The site on the bacterial restriction system protein Mrr-like N-terminal domain-containing protein posed a problem of mixed chemistry. Its helices, strands and loops interspersed acidic and basic side chains with nonpolar ones, so a binder had to cover hydrophobic surface while accommodating charges of both signs.

Target sequence: MSKPDQIEVENVNHPDRRHNVDATKYQAVRKTLLEILPAKSPGLTQKQVQEQIKAKLPDELFPGGAKSGWWAKTVQLDLEAKSIIVRERTTPLRWYRS

Starting antibody Fv: VH: QVQLVQSGAEVKKPGSSVKVSCKASGGTFYNGRISWVRQAPGQGLEWMGSIILVNGVTNYAQKFQGRVTITADESTSTAYMELSSLRSEDTAVYYCARYLPEGPDHWGQGTLVTVSS VL: DIQMTQSPSSVSASVGDRVTITCRASQGIFDFLNWYQQKPGKAPKLLIYASGKLVSGVPSRFSGSGSGTDFTLTISSLQPEDFATYYCQQISFRRTFGQGTKVEIK

This is the structural model for those sequences.
């Protein structure tokens, strides 16, 4: 069995860190994240992102929402490192997409 | 409208340092990214590094790791790029660029840094 | 770092020609690719982001396509103002540029 496709993700808080994740799962989470995030301020809080991602991820890739929180944060940190999404300096913090 | 205005041209000797400034006006300076890109005469664009404004986190091209420092001062809406241990190969136009989620990216006018003995 | 290889290095073309520029990444970058235009003495200008999304105000004769490692910028009918140098840039990890493609008048 060949290895599944992978993508190397970044972390905006630790720009020298990289690791590989499943590309199919990454893509599903990225699609969902970009669908839920507003195109302009005000953005969603981390809690709102976590809740909406869990509700919307395809069950065949994330059975019962398993690991959806880790995946949401993982992809979120990567997209922020790429400036595709940005955080707002609010309390609590919020994120929106470009 | 966002404008990025860079400091003026500089002539430097090998082994010295240069610090180029990039002042933003006409927009917010608390989010987005400031990137520094250089272009040697007759050559292509070379990304040097970036700073993410909201948290001050930097990322540098491997080639420049250890020689480049990028900073930002929110109170003056100014980003800085400092390049140390200059060599003649560092002669280039240095650009700052801002990528904003709300619009197209913006570039400064460029700063010529000439390194000669 | 991820290397970006553009081809051709230059192209000589006439007004009205279709021009195609390619960019290849040394590893997969999904659609995390930008295209820039730079005219002599000027700062670069972003044309396309996310491989194929056109920046507002950029003429529709510009288009981009591709994902993974292979990407294309197309100018469907070259205009006098399009004679410039074009760069791809990956933003998957660090933001490396290709070496550029000069589009010049025949």
């Amino acid at each position: 069995m060949s290895k599944p496709d992978q993508i190397e993700v970044e972390n905006v808080n630790h720009p020298d860190r990289r690791h590989n994740v499943d590309a199919t799962k990454y893509q599903a989470v990225r699609k969902t994240l970009l669908e839920i995030l507003p195109a302009k301020s005000p953005g969603l809080t981390q809690k709102q992102v976590q809740e909406q991602i869990k509700a919307k991820l395809p069950d065949e890739l994330f059975p019962g929402g398993a690991k959806s929180g880790w995946w949401a944060k993982t992809v979120q940190l990567d997209l922020e490192a790429k400036s595709i999404i940005v955080r707002e300096r609010t309390t609590p913090l919020r994120w929106y997409r470009s | 409208q966002v404008q990025l205005v860079q400091s003026g041209a500089e002539v430097k000797k090998p082994g010295s340092s240069v610090k180029v400034s990039c002042k933003a006006s006409g927009g917010t300076f608390y989010n987005g990214r400031i990137s520094w890109v250089r272009q040697a005469p007759g050559q292509g664009l070379e990304w040097m590094g970036s700073i993410i404004l909201v948290n001050g986190v930097t990322n540098y091209a491997q080639k420049f790791q250890g020689r480049v420092t990028i900073t930002a001062d929110e109170s003056t809406s100014t980003a800085y790029m400092e390049l140390s241990s200059l060599r003649s190969e560092d002669t280039a136009v240095y650009y700052c660029a801002r990528y904003l989620p709300e619009g197209p990216d913006h570039w400064g006018q460029g700063t010529l840094v000439t390194v000669s003995s | 770092d991820i290397q970006m290889t553009q081809s051709p290095s230059s192209v000589s073309a006439s007004v009205g020609d279709r021009v195609t520029i390619t960019c290849r990444a040394s590893q997969g970058i999904f659609d995390f690719l930008n295209w820039y235009q730079q005219k002599p003495g000027k700062a670069p200008k972003l044309l396309i982001y996310a491989s194929g999304k056109l920046v507002s105000g950029v003429p529709s004769r510009f288009s981009g396509s591709g994902s993974g490692t292979d990407f294309t910028l197309t100018i469907s009918s070259l205009q006098p103002e399009d004679f410039a140098t074009y760069y791809c840039q990956q933003i998957s990890f660090r933001r490396t540029f290709g070496q550029g493609t000069k589009v010049e008048i025949k």

All structures and outcomes described here were computed, and no affinity was measured. Numbering is sequential along each chain and follows no antibody scheme. Each round compared a substitution with the incumbent, the best design up to that point.

## Round 1: light-chain S92D

For the light-chain S92D variant, binding was expected to be far weaker than the incumbent's. The serine's backbone had hydrogen-bonded to target K82. The variant could not be placed reliably on the target, leaving the cause unclear.

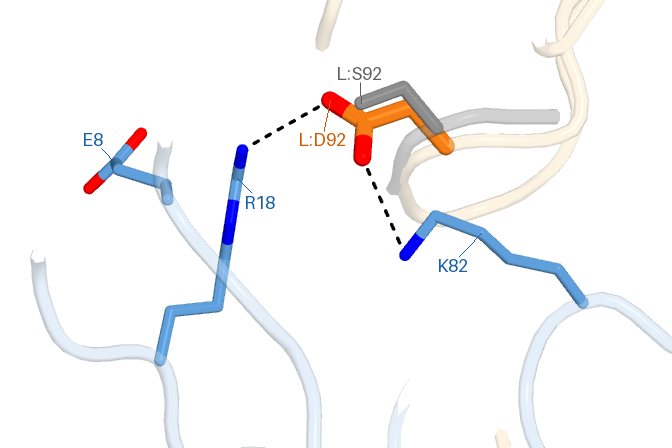
Light-chain S92D with target E8, R18 and K82, showing the old side chain in gray, the new in orange and target residues in blue. Each close-up shows one of several predicted models, with close polar atoms joined by dashes; the text follows the consensus of the predictions, so the two can differ.

## Round 2: light-chain D31W

With light-chain D31W, predicted recognition of the target was far poorer. The aspartate had formed a salt bridge with target R30, which a bulky, neutral tryptophan could not reproduce. No dependable binding geometry emerged to confirm that explanation.

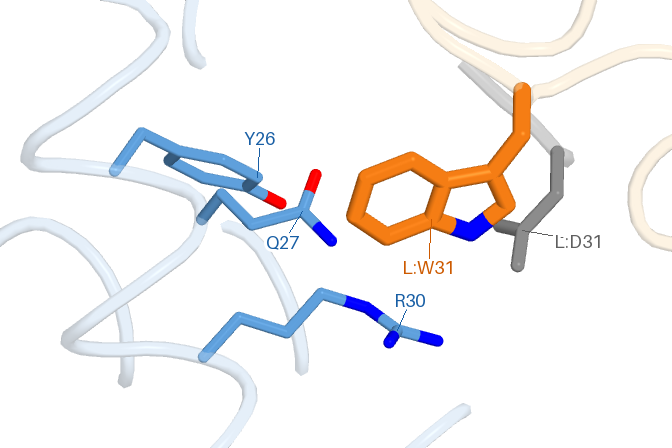
Light-chain D31W with target Y26, Q27 and R30.

## Round 3: heavy-chain T58A

After heavy-chain T58A, modelled affinity improved, and the variant became the incumbent. Threonine had only grazed target P15, and alanine grazed target P15 and D16.

Elsewhere, heavy-chain I52 gained packing against target P15, heavy-chain N55 a hydrogen bond to the target V12 backbone, and light-chain R95 a salt bridge with target E10. Heavy-chain R33 lost its hydrogen bond to target S83. The benefit was probably indirect, with the smaller residue letting nearby loops settle differently.

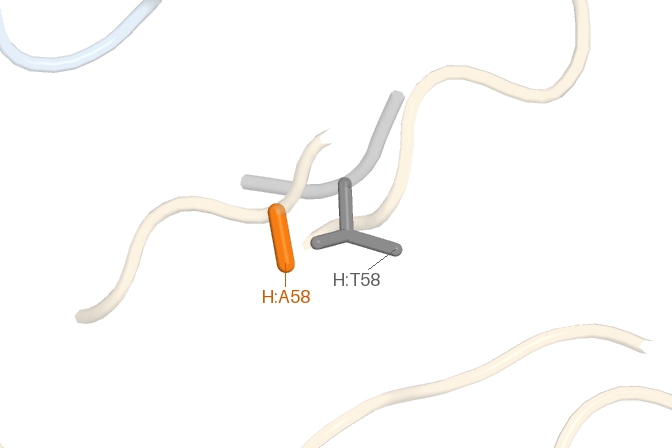
Heavy-chain T58A, with no target residue close enough to draw.

## Round 4: light-chain R95D

With light-chain R95D, computed binding went down. Arginine had paired with target E10 and hydrogen-bonded to the target A81 backbone, whereas aspartate put a negative charge beside that glutamate. The reversal apparently outweighed contacts gained elsewhere in the loop.

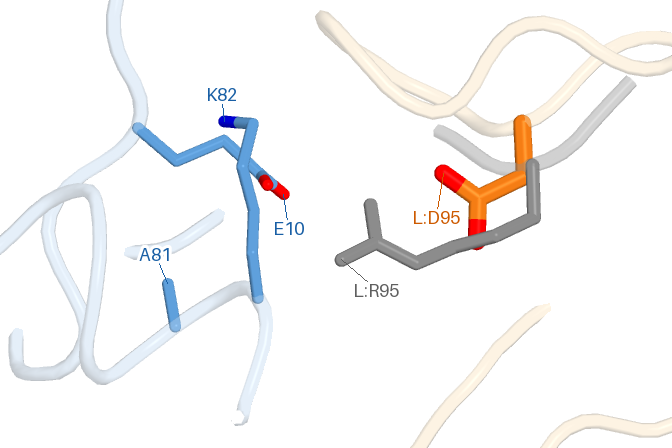
Light-chain R95D with target E10, A81 and K82.

## Round 5: light-chain F93A

The light-chain F93A variant was expected to bind far more weakly than the incumbent. The ring had rested against target E10, D16 and R18, but alanine reached only E10. Light-chain R94 also lost its salt bridge with target D16, suggesting that the ring both covered this charged patch and positioned its neighbour.

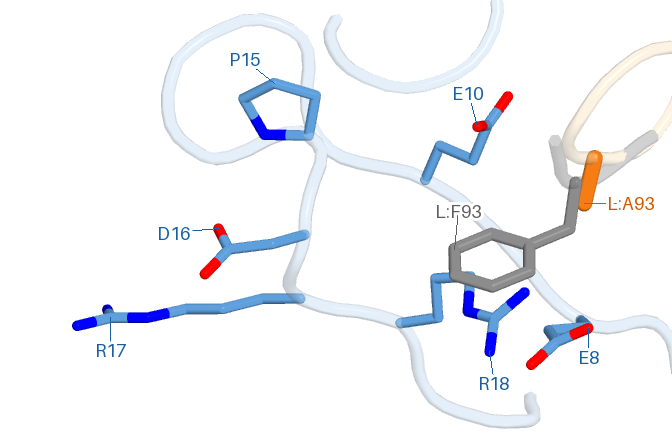
Light-chain F93A with target E10, D16, R17 and R18.

## Round 6: light-chain F32N

In the light-chain F32N variant, modelled recognition was much poorer. Phenylalanine had nestled among target Y26, R30, K82 and I84, while asparagine merely brushed K82. Salt bridges from light-chain D31 to target R30 and light-chain R95 to target E10 also disappeared. A small amide presumably could not fill a recess lined with nonpolar groups and the hydrocarbon stems of basic residues.

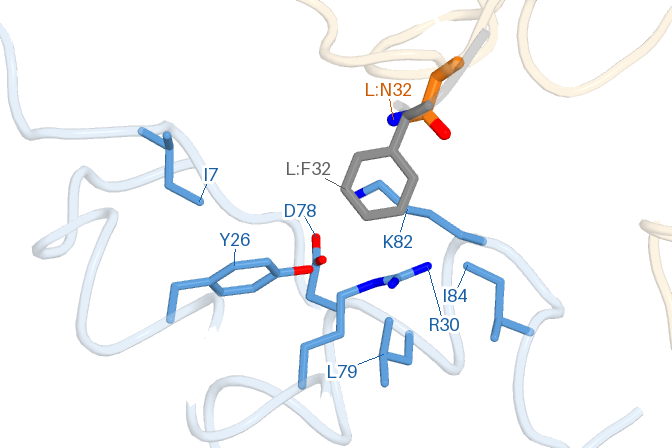
Light-chain F32N with target Y26, R30, K82 and I84.

## Round 7: heavy-chain N59R

Predicted affinity after heavy-chain N59R was greatly reduced. Arginine kept asparagine's packing against target P15 and added a salt bridge with target E10 and hydrogen bonds to the target N11 and P15 backbones. Although heavy-chain I52 lost its packing against target P15, these mostly favorable changes did not explain the decline.

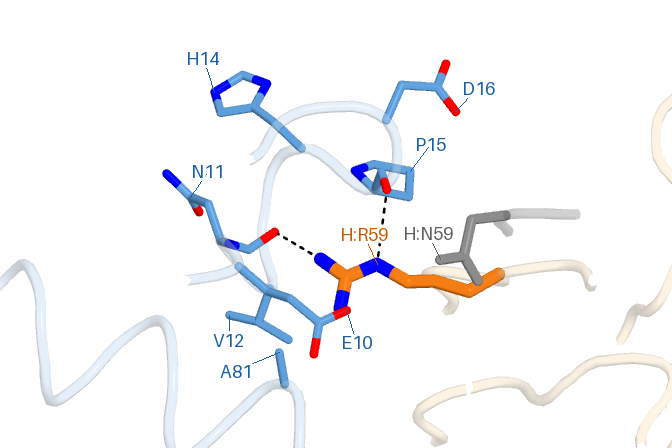
Heavy-chain N59R with target E10, N11 and P15.

## Round 8: light-chain S92D

With light-chain S92D, now on the heavy-chain T58A background, computed binding fell sharply. Aspartate retained the backbone hydrogen bond to target K82, added a salt bridge to it and lay against target I7. However, it also approached the like-charged target D78, and light-chain R95 lost its bonds to target E10 and A81. Those costs plausibly exceeded the gains.

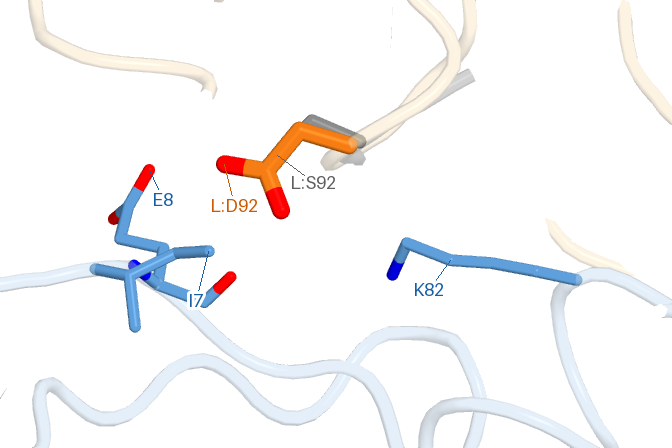
Light-chain S92D with target I7, E8 and K82.

## Round 9: heavy-chain Y30I

For heavy-chain Y30I, expected binding was about level with the incumbent's, and the substitution was not kept. Isoleucine leaned on target R89 as tyrosine had, suggesting that the ring was dispensable. The salt bridge between light-chain R95 and target E10 was lost without evident cost, as was heavy-chain I52's packing against target P15.

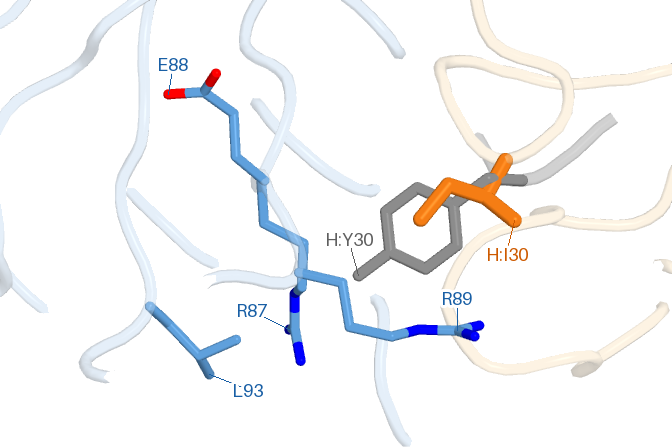
Heavy-chain Y30I with target R87, E88 and R89.

## Round 10: light-chain S92R

In the light-chain S92R variant, predicted recognition was far poorer. Serine had made a backbone hydrogen bond to target K82, but the arginine complex was too uncertain to interpret. With both charges disfavored, the position appeared to suit a small, neutral residue.

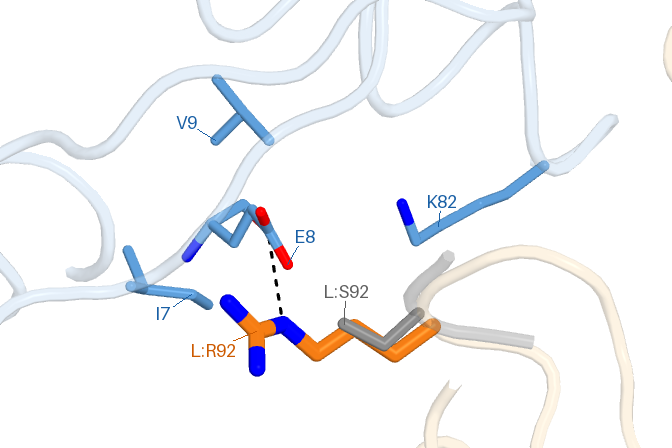
Light-chain S92R with target I7, E8, V9 and K82.

## Round 11: heavy-chain P104L

After heavy-chain P104L, modelled affinity improved, making heavy-chain T58A+P104L the incumbent. Neither residue touched the target consistently, although light-chain F93 gained packing against target R17. Removing proline's backbone constraint may have let CDR-H3 adjust, but the contacts did not establish a cause.

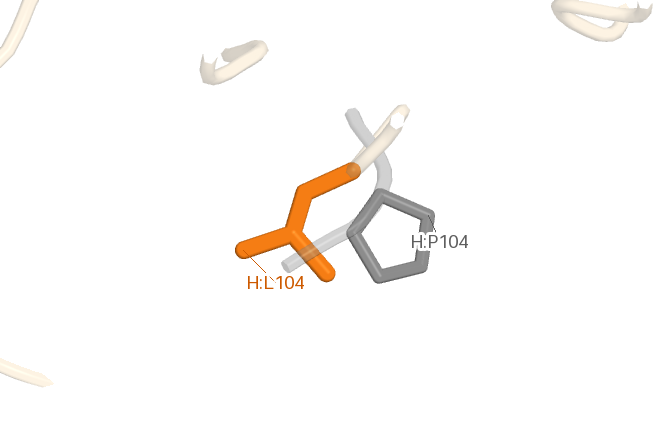
Heavy-chain P104L, with no target residue near enough to show.

## Round 12: light-chain F30S

With light-chain F30S, computed binding roughly stayed put, and the incumbent remained. Packing against target I7, A23, Y26 and Q27 gave way to a hydrogen bond with Q27. Either that bond compensated or the ring had contributed little overall.

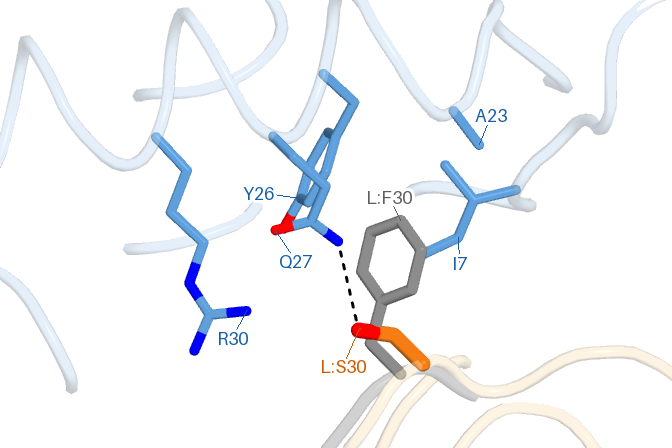
Light-chain F30S with target I7, A23, Y26 and Q27.

## Round 13: heavy-chain Y30G

The heavy-chain Y30G variant was expected to bind more weakly than the incumbent. Tyrosine had lain against target E88 and R89, whereas glycine made no lasting contact, and heavy-chain E74 lost its salt bridge with target R89. Since isoleucine had been tolerated, side-chain bulk seemed to be what mattered.

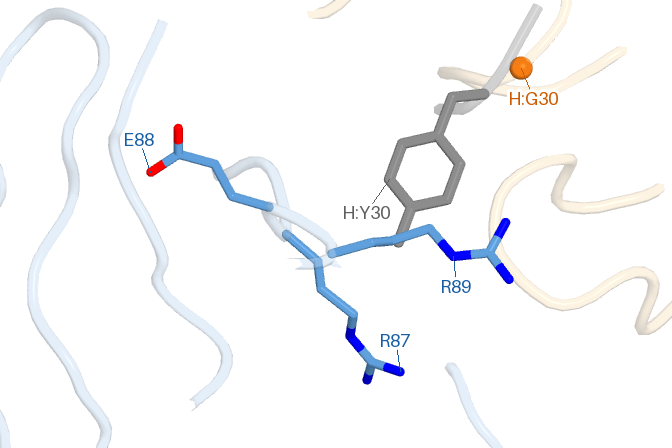
Heavy-chain Y30G with target R87, E88 and R89.

## Round 14: light-chain F30I

With light-chain F30I, predicted recognition was better, and the substitution was carried forward. Isoleucine gave up target A23 but kept I7, Y26 and Q27, while light-chain F32 gained packing against target I7. As serine had suggested, the ring was unnecessary, and a compact hydrophobe may have preserved useful packing while making room for its neighbour.

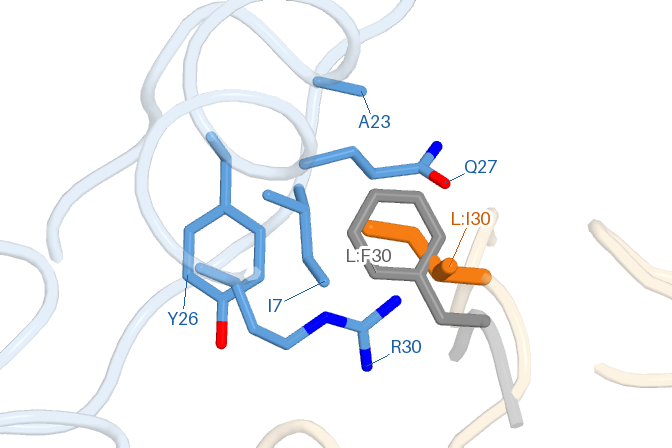
Light-chain F30I with target I7, A23, Y26 and Q27.

## Round 15: light-chain D31I

Modelled affinity after light-chain D31I was reduced. The salt bridge with target R30 became a glancing contact, and light-chain F32 no longer packed against that arginine. Together with the tryptophan result, this pointed to a need for the negative charge.

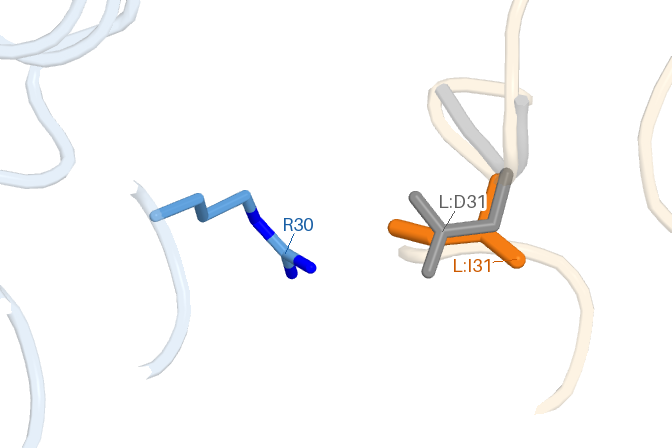
Light-chain D31I with target R30.

## Round 16: light-chain F32I

With light-chain F32I, computed binding dropped steeply. Of the ring's contacts with target I7, Y26, R30 and K82, isoleucine kept only R30, and light-chain D31 lost its salt bridge to that residue. New packing of light-chain I30 and I91 against target K82 evidently did not compensate. The failure of both asparagine and isoleucine implied that the ring's size and shape mattered.

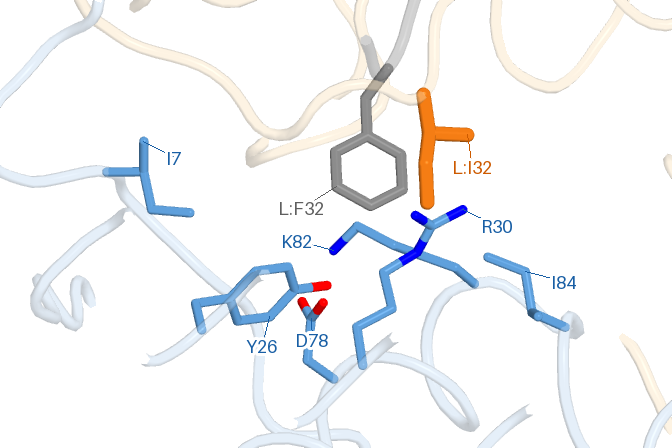
Light-chain F32I with target I7, Y26, R30 and K82.

## Round 17: heavy-chain L100Q

For heavy-chain L100Q, binding was expected to be roughly on par with the incumbent's, and leucine was retained. It had only skimmed target K82 and S83, and glutamine made no persistent contact, so there was probably little to lose.

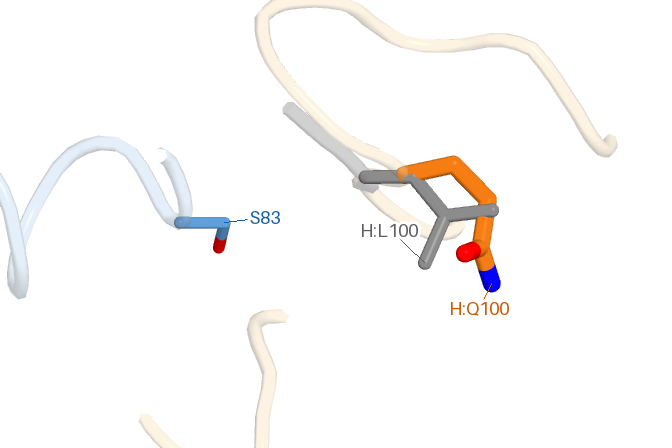
Heavy-chain L100Q with target S83.

## Round 18: heavy-chain L100W

In the heavy-chain L100W variant, predicted recognition was essentially unchanged, and the incumbent stood. Tryptophan replaced leucine's marginal contacts with packing against target S83 and V86, and heavy-chain N31 gained a hydrogen bond to the target R87 backbone. Why these additions brought no benefit was unclear.

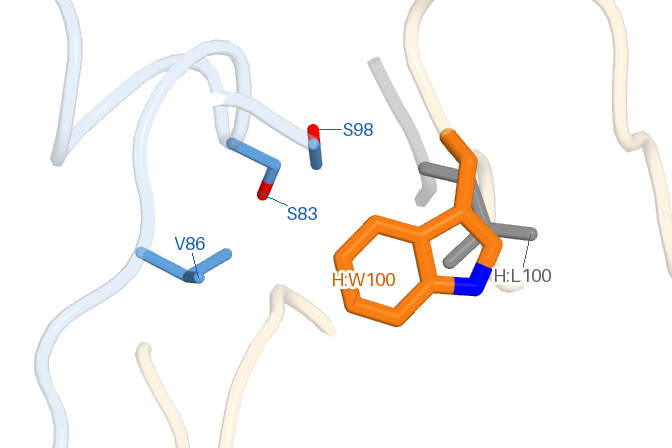
Heavy-chain L100W with target S83, V86 and S98.

## Final design

The best design combined heavy-chain T58A+P104L with light-chain F30I. Its interface was modelled with confidence, and its predicted binding was far better than the starting antibody's.

Final sequence: VH: QVQLVQSGAEVKKPGSSVKVSCKASGGTFYNGRISWVRQAPGQGLEWMGSIILVNGVANYAQKFQGRVTITADESTSTAYMELSSLRSEDTAVYYCARYLPEGLDHWGQGTLVTVSS VL: DIQMTQSPSSVSASVGDRVTITCRASQGIIDFLNWYQQKPGKAPKLLIYASGKLVSGVPSRFSGSGSGTDFTLTISSLQPEDFATYYCQQISFRRTFGQGTKVEIK

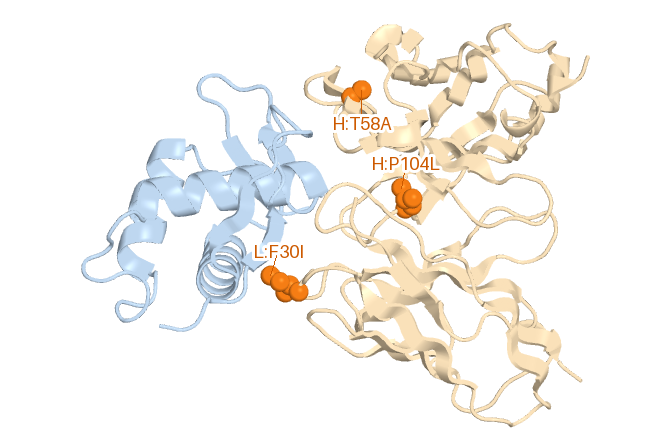
The final complex, with the target in pale blue, the binder in pale orange and the substituted side chains as orange spheres.

## What the predictions favored

The light chain appeared to carry much of the interface. The predictions favored aromatic rings at light-chain 32, against target Y26, R30 and K82, and at light-chain 93, across target E10 and R18. They also preferred aspartate at light-chain 31 opposite target R30, small neutral serine at light-chain 92, arginine over aspartate at light-chain 95, and compact, hydrophobic isoleucine at light-chain 30.

At heavy-chain 30, they favored enough bulk to reach target R89. Alanine at heavy-chain 58 and leucine at heavy-chain 104 helped, probably indirectly, while heavy-chain 100 tolerated varied chemistry. The changes to avoid, by these predictions, were removing the rings at light-chain 32 and 93, discarding the charge at light-chain 31, reversing it at light-chain 95, and introducing either charge at light-chain 92 or arginine at heavy-chain 59, even where a new salt bridge formed.